Side-chain swaps in a minibinder against a Knr4/Smi1-like domain-containing protein

The target is a Knr4/Smi1-like domain-containing protein from Alphaproteobacteria.

Target sequence: MRNLAELNLNDRGKVVERAPPSPEVTSAFEREFKVSLPSEYLGLLMYSNGGHPELDSIAPMGRTDIAKRSVDHFFYLNEDREGPASLWAATKAWRSILSEKQIPIAADGGGNAFVLDMAATPPRVLACIHDEGFALVEMAPSFGEFIDHLEIDPDMI

Starting binder sequence: MDNDEFEREIERQLRELRRPGRPAKEIREQYRDFIEEVNETIGFDKLTKEQRMMLRYFGREYERFLEKALR

Modelled complex:
Amino acid sequence: MRNLAELNLNDRGKVVERAPPSPEVTSAFEREFKVSLPSEYLGLLMYSNGGHPELDSIAPMGRTDIAKRSVDHFFYLNEDREGPASLWAATKAWRSILSEKQIPIAADGGGNAFVLDMAATPPRVLACIHDEGFALVEMAPSFGEFIDHLEIDPDMI
Amino acid sequence: MDNDEFEREIERQLRELRRPGRPAKEIREQYRDFIEEVNETIGFDKLTKEQRMMLRYFGREYERFLEKALR
């Protein structure tokens, strides 16, 4: 997985102030939703607990014939179970749509979610597209690959 | 302009952007006028890293509110 400092994760242009998730809250989340979060994803949360990556653009599986998608923000994991960017809240909100082995890990800003799919080994990243009947689009074969292929939006100043 | 002054200007622009009932034309004009002002007064190549990230956040909020106004 790339050097995470390259992402410039931020909250509305400022440094992310949230503490890393504690082992206790991580274990509580995993128990509640019966998942084992991959170490690379936990590594991102430990580095920066949520936030917008400035490298936010990714083509599904690197394909140039499919529209790129953008990451608006990663959800944060802490004791806040109800905040609009809480991983707890997002997981509950998406529960009726996603399988029990799928956890929403980021929002795209348009009502869609990026999803960590733990039915795969290693877990892969999908996008769930709400206005296409919650269709699942494979974005990357692992979380590490997803992070490695984030790039700057070429239309940005 | 220092980062605190820039943040206050971004916050002023966000408050204006978020006013209810704004037509898409006014939202587009606000964005264009503000982007032009930033380039004229500072220069895009002279923005600090933090200023650039704040401006990009405003750009994402602009897109979101423009899309709502067009529905």
């Amino acid at each position: 997985m790339r050097n995470l400092a390259e992402l410039n994760l931020n909250d509305r242009g400022k440094v992310v102030e949230r503490a890393p998730p504690s082992p206790e809250v991580t274990s509580a989340f995993e128990r509640e939703f019966k998942v084992s979060l991959p170490s690379e994803y936990l590594g991102l949360l430990m580095y920066s607990n949520g936030g917008h990556p400035e490298l936010d653009s990714i083509a599904p599986m690197g394909r140039t014939d499919i529209a790129k998608r953008s990451v608006d923000h990663f959800f944060y994991l802490n004791e806040d179970r109800e905040g609009p960017a809480s991983l707890w809240a997002a997981t509950k909100a998406w529960r009726s749509i996603l399988s029990e082995k799928q956890i929403p890990i980021a929002a795209d800003g348009g009502g869609n979610a990026f999803v960590l799919d733990m039915a795969a080994t290693p877990p892969r990243v999908l996008a769930c597209i709400h206005d296409e009947g919650f269709a699942l689009v494979e974005m990357a074969p692992s979380f590490g690959e997803f992070i490695d292929h984030l790039e700057i939006d070429p239309d940005m100043i | 302009m220092d980062n605190d002054e820039f943040e206050r200007e971004i916050e002023r622009q966000l408050r204006e952007l978020r006013r209810p009932g704004r037509p898409a034309k006014e939202i587009r004009e606000q964005y264009r006028d503000f982007i032009e002002e930033v380039n004229e007064t500072i220069g895009f190549d002279k923005l600090t890293k933090e200023q650039r990230m704040m401006l990009r956040y405003f750009g994402r909020e602009y897109e979101r509110f423009l899309e709502k106004a067009l529905r």

All structures and effects described here are computed predictions, and none has been checked by experiment.

Round 1. The sequence containing E7R is predicted to bind the target far more loosely than the starting design. Glu7, on binder helix 1, lies against target Lys14 and forms a salt bridge with it. With arginine there, the binder cannot be placed reliably, plausibly because an attractive pair has become two like charges. The starting design remains the current lead.

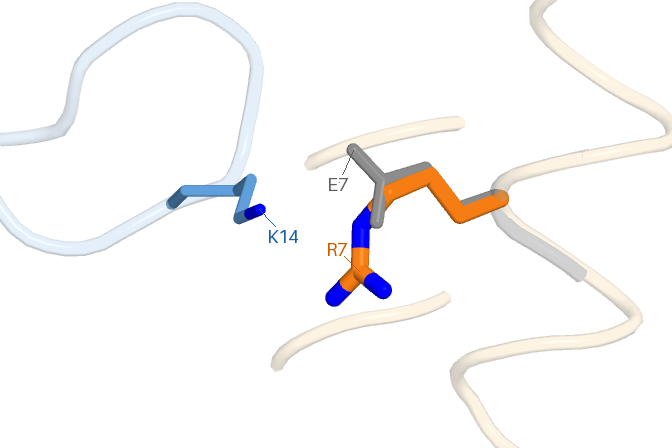
E7R is overlaid on the earlier pose beside target Lys14, with the old side chain in gray, the new one in orange and the target in blue. These views use one predicted model apiece and draw its polar contacts as dashes; a bond that most other predictions lack is treated as absent in the text.

Round 2. With L55G, the modelled association with the target seems to hold. Leu55, on binder helix 3, rests against target Ile157, which glycine only grazes. This hydrophobic contact appears to contribute little, but removing it brings no gain, and leucine stays.

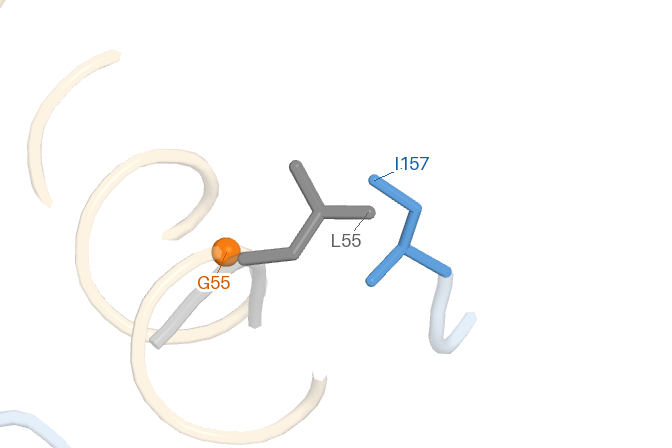
L55G is shown with target Ile157.

Round 3. The R56N change seems to do almost nothing to predicted binding. Arg56, on binder helix 3, forms a salt bridge with target Glu54 and leans on target Met156. Asparagine keeps both partners, engaging Glu54 through a hydrogen bond, while binder Leu55 loses contact with target Ile157. A neutral donor can apparently stand in for the charge here. The swap is not retained.

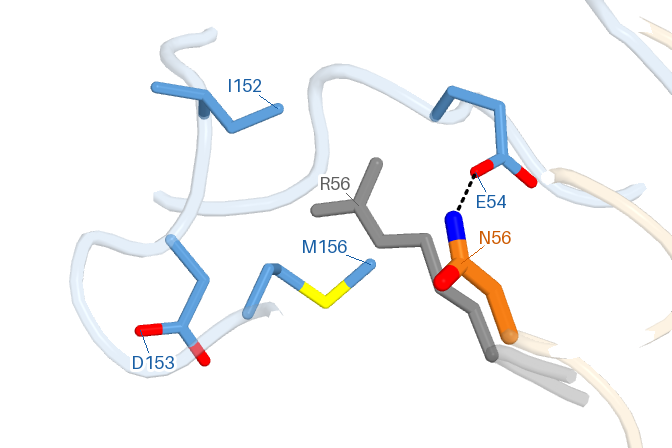
R56N is shown with target Glu54, Ile152, Asp153 and Met156.

Round 4. The E50Q variant's predicted grip on the target is tighter than before. Glu50, on binder helix 3, only brushes target Gly13, and glutamine brushes both Gly13 and Lys14. The swap removes a negative charge while preserving size and polarity, but such faint contacts do not explain the gain. This variant becomes the current lead.

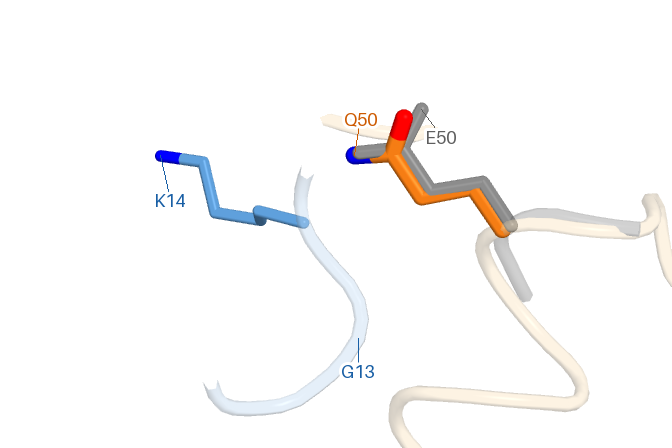
E50Q is shown with target Gly13 and Lys14.

Round 5. The sequence containing R60K is predicted to bind more loosely than the current lead. Arg60, on binder helix 3, lies against target His52, hydrogen-bonds to it and forms a salt bridge with target Asp72. With lysine the binder adopts a different pose, in which Lys60 meets target Pro23 and pairs with target Glu24. The broad guanidinium group probably links His52 and Asp72 in a way that a single amine cannot. Arg60 is kept.

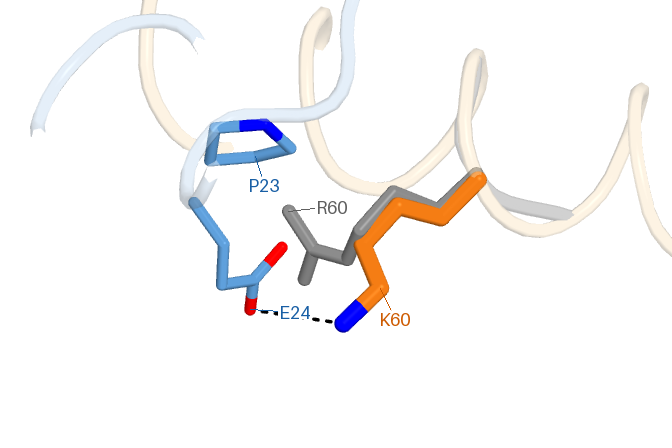
R60K is shown with target Pro23 and Glu24, with the old binder overlaid on the new pose.

Round 6. With L55F, the computed association seems about unchanged. Binder Leu55 touches target Ile157, whereas the larger phenylalanine finds no lasting partner. A hydrogen bond that binder Arg56 makes to the Ile157 backbone in the current lead also disappears. Together with round 2, this suggests that position 55 tolerates very different side-chain sizes. Leucine again stays.

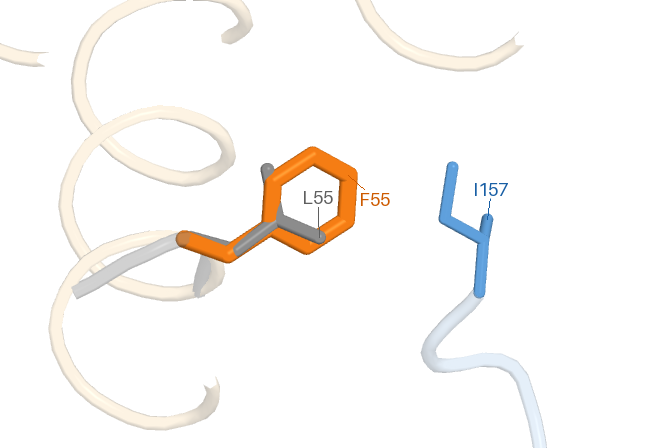
L55F is shown with target Ile157.

Round 7. The R8A change seems to help predicted binding. Neither arginine nor alanine at this position on binder helix 1 makes a persistent contact with the target, so the interface offers no direct explanation. Alanine may favor the helix, or the loss of a positive charge beside binder Glu7 may ease the approach of target Lys14. The swap joins E50Q in the current lead.

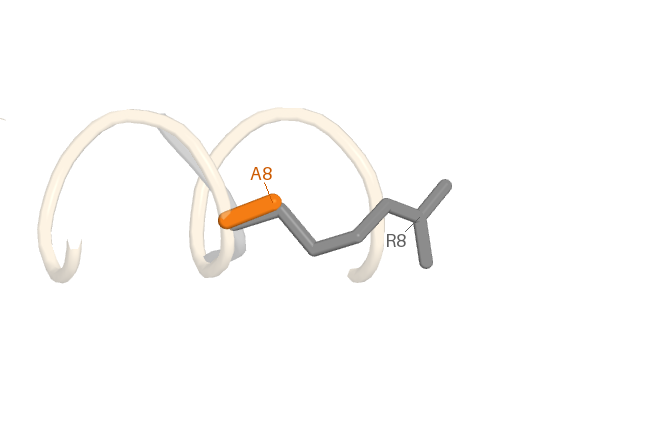
R8A is shown with no target residue near enough to be drawn.

Round 8. The R56K variant's modelled grip is far looser than before. In the current lead, binder Arg56 pairs with target Glu54, rests on Met156 and donates a hydrogen bond to the Ile157 backbone. The lysine variant has no dependable bound arrangement. Since neutral asparagine is tolerated in round 3, hydrogen-bond geometry may matter more here than positive charge. The swap is discarded.

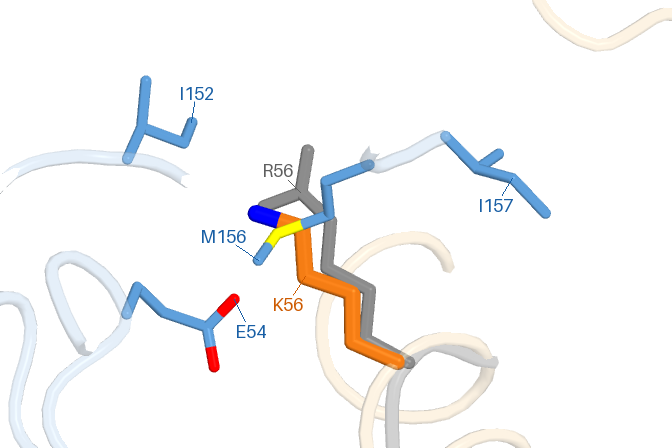
R56K is overlaid on the earlier pose with target Glu54, Ile152, Met156 and Ile157.

Round 9. The sequence containing E7Q is expected to bind more loosely. Binder Gln7 still lies against target Lys14, as glutamate does, but the salt bridge is gone. Because the two side chains are almost the same shape, the comparison points to the negative charge as a useful feature of this position. Glu7 is retained.

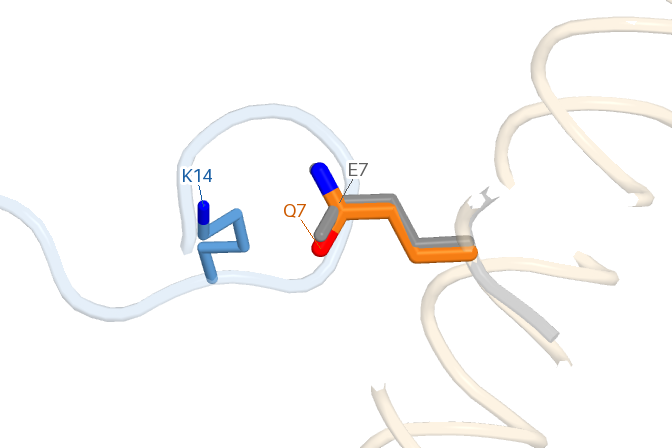
E7Q is shown with target Lys14.

Round 10. With E7D, the predicted association seems to deteriorate sharply. Aspartate preserves the charge of binder Glu7 but is one methylene shorter, and it maintains neither the salt bridge nor the packing with target Lys14. Binder Met54 gains a contact with that lysine, without making up the loss. Position 7 thus appears to need reach as well as charge, and the current lead stands.

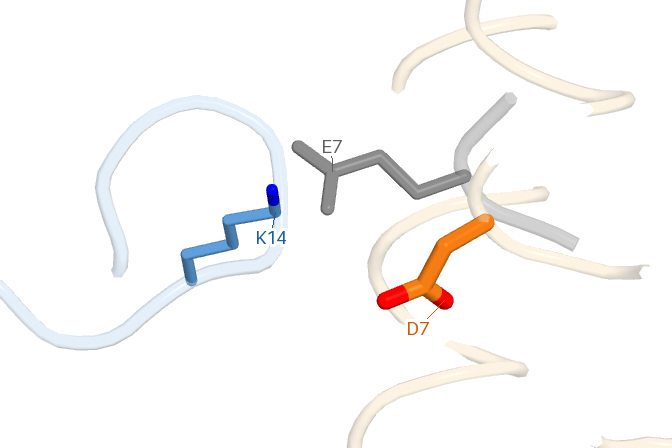
E7D is shown with target Lys14.

Round 11. The R64M change seems to hurt computed binding badly. Arg64, on binder helix 3, makes only glancing contact with target Gly109, and methionine does the same. The contacts leave the loss unexplained, although a positive charge may be useful near this part of the target, which includes the acidic Asp72. Methionine is not adopted.

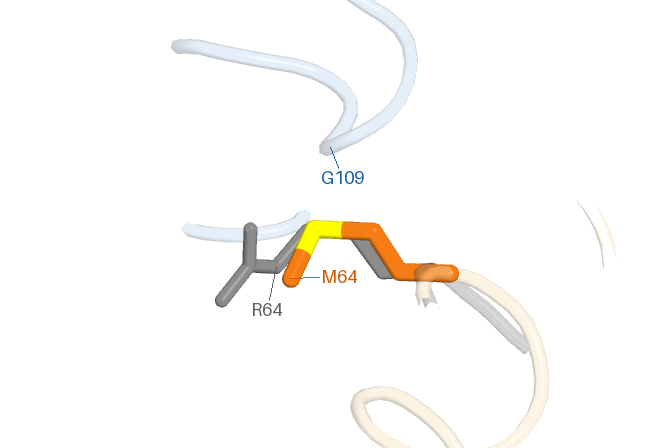
R64M is shown with target Gly109.

Round 12. The Q50Y variant's predicted grip is much looser than that of the current lead. Binder Gln50 lightly touches target Gly13 and Lys14, whereas the tyrosine variant cannot be positioned on the target with any certainty. A bulky aromatic ring may be hard to accommodate beside this target loop. Gln50 stays.

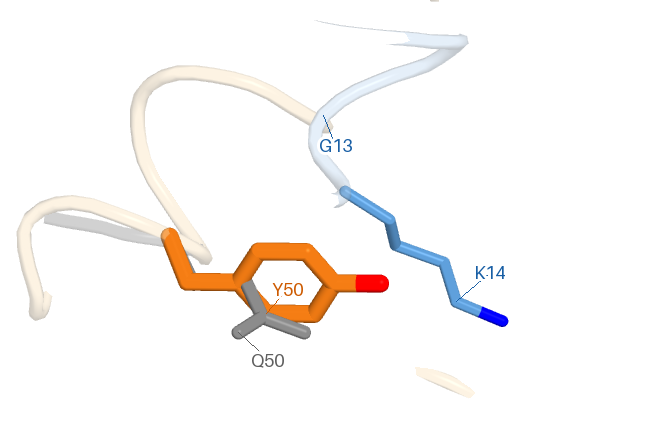
Q50Y is overlaid on the earlier pose with target Gly13 and Lys14.

Round 13. The sequence containing R64K is predicted to bind more tightly. Where binder Arg64 only skims target Gly109, lysine settles against it and forms a salt bridge with Asp72, on a target strand. Binder Met54 meanwhile loses its contact with target Gly13. Taken with round 11, this suggests that the site favors a positive charge and that the slimmer lysine places it better. The current lead is now R8A/E50Q/R64K.

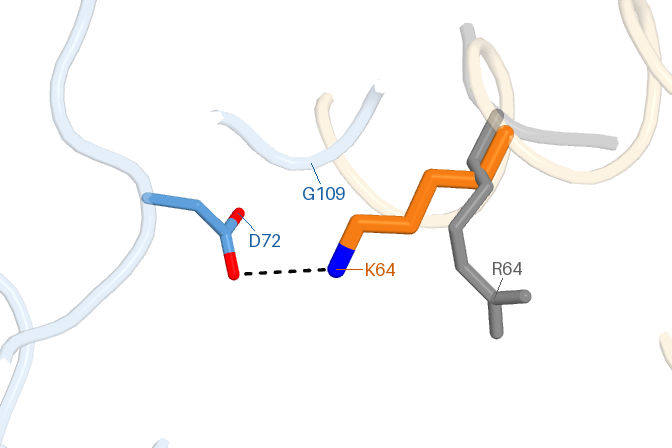
R64K is shown with target Asp72 and Gly109.

Round 14. With M53L, the modelled association seems to weaken greatly. Met53, on binder helix 3, fits against target Asn10, Gly13 and Glu54, and leucine keeps only the last two. Binder Phe44 also parts from target Ile157, and binder Lys49 loses its hydrogen bond to target Asn8, although binder Arg60 gains a salt bridge with Glu54. The shorter, branched side chain probably fills the space less well and unsettles other contacts. Met53 is kept.

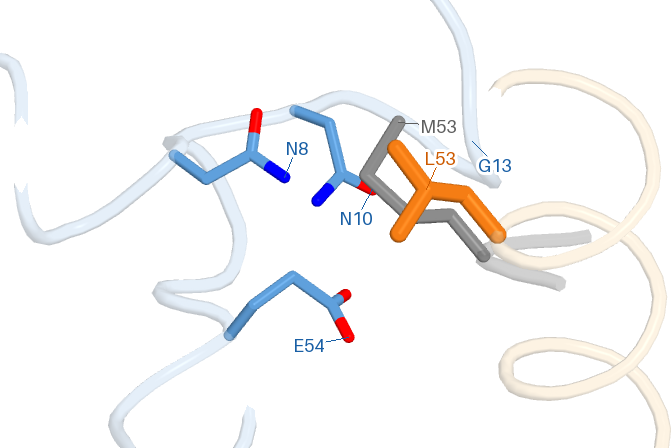
M53L is shown with target Asn8, Asn10, Gly13 and Glu54.

Round 15. The R56S change seems to hurt predicted binding severely. Binder Arg56 engages target Glu54 and Met156, but no trustworthy complex emerges with serine. Serine may be too short to reach both partners, which asparagine still manages in round 3. The current lead is unchanged.

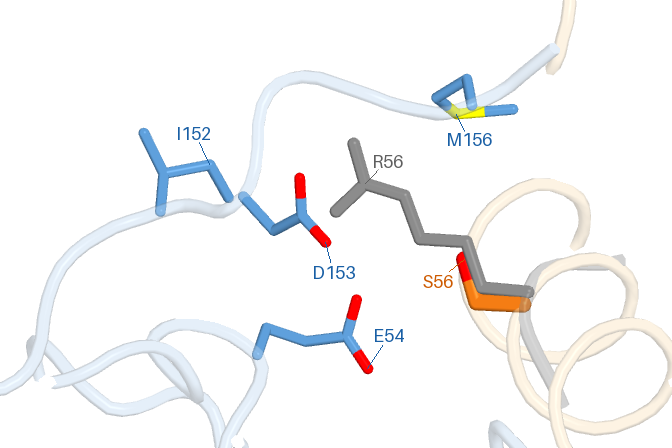
R56S is overlaid on the earlier pose with target Glu54, Ile152, Asp153 and Met156.

Round 16. The R56K variant, this time made from a lead that carries Lys64, has a far looser computed grip. The swap replaces the binder arginine that pairs with target Glu54 and lies on Met156, and the binder's placement is again uncertain. Agreement with round 8 strengthens the inference that charge alone is insufficient here. Arg56 remains.

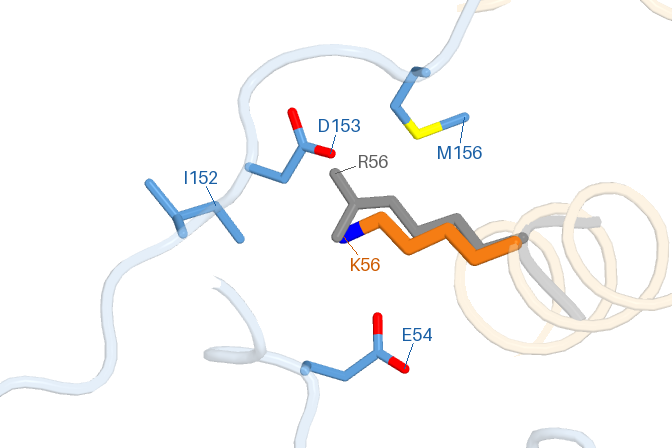
R56K is overlaid on the earlier pose with target Glu54, Ile152, Asp153 and Met156.

Round 17. The sequence containing Q50S is predicted to bind far more loosely. In place of glutamine's light touch on target Gly13 and Lys14, binder Ser50 hydrogen-bonds to the Gly13 backbone. Binder Met54 gains contacts with both of those residues, and binder Tyr57 gains a hydrogen bond to target Arg12. These additions do not account for the loss, and they show that added contacts need not mean a better design. Serine's weaker helix preference might contribute. The swap is dropped.

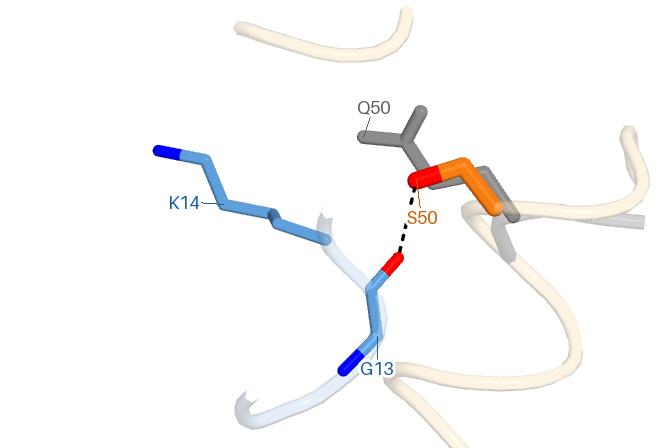
Q50S is shown with target Gly13 and Lys14.

Round 18. With F44L, the predicted association seems to improve. Phe44, in a binder loop, rests on target Ile157, while leucine has no stable target contact. Binder Met54 regains its contact with target Gly13. The smaller loop residue may let helix 3 sit more favorably, although the contacts do not establish this. The swap is carried forward.

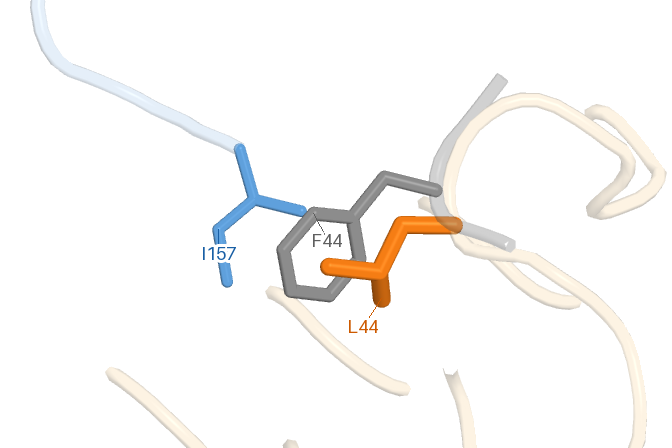
F44L is shown with target Ile157.

The best design overall is R8A/F44L/E50Q/R64K. It is predicted to bind far better than the starting design, and its interface is modelled with confidence.

Final binder sequence: MDNDEFEAEIERQLRELRRPGRPAKEIREQYRDFIEEVNETIGLDKLTKQQRMMLRYFGREYEKFLEKALR

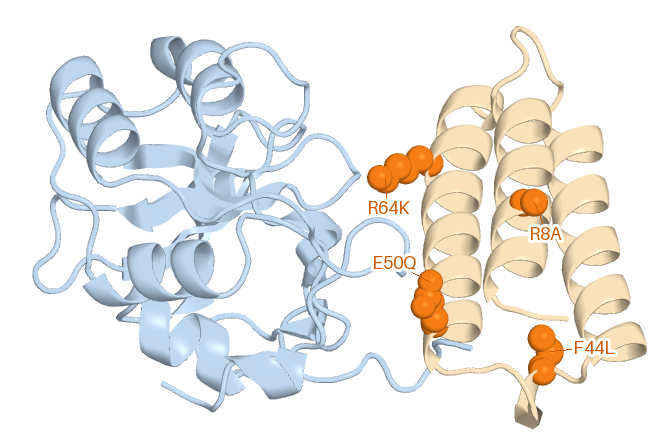
The final complex is shown with the target in pale blue, the binder in pale orange and the side chains changed by R8A/F44L/E50Q/R64K as orange spheres.

The predictions favor a binder that presents helix 3 to a site made mostly of target loops, with well-placed charge pairs. Binder Arg56 engages target Glu54, Met156 and the Ile157 backbone, Arg60 links target His52 and Asp72, and Lys64 gives Asp72 another positive partner. On helix 1, Glu7 supplies both the charge and the length to meet target Lys14. The flexible, unbranched binder Met53 suits the surface formed by target Asn10, Gly13 and Glu54. Binder Lys49, Met54 and Tyr57 contact target Asn8, Gly13 and Arg12, respectively, but their preferences are untested.

At the margins of the binder's interface, the predictions favor glutamine at position 50, alanine at 8 and leucine at 44, although none makes a firm target contact, and position 55 tolerates both glycine and phenylalanine. They argue against reversing, neutralizing or shortening Glu7, and against tyrosine or serine at 50, leucine at 53, lysine or serine at 56, lysine at 60 and methionine at 64. Asparagine is the only tolerated replacement tried at 56, and it is tested only in the starting design. Like-charged side chains should not be assumed interchangeable against this target, since the predictions prefer glutamate to aspartate at 7, arginine to lysine at 56 and 60, and lysine to arginine at 64.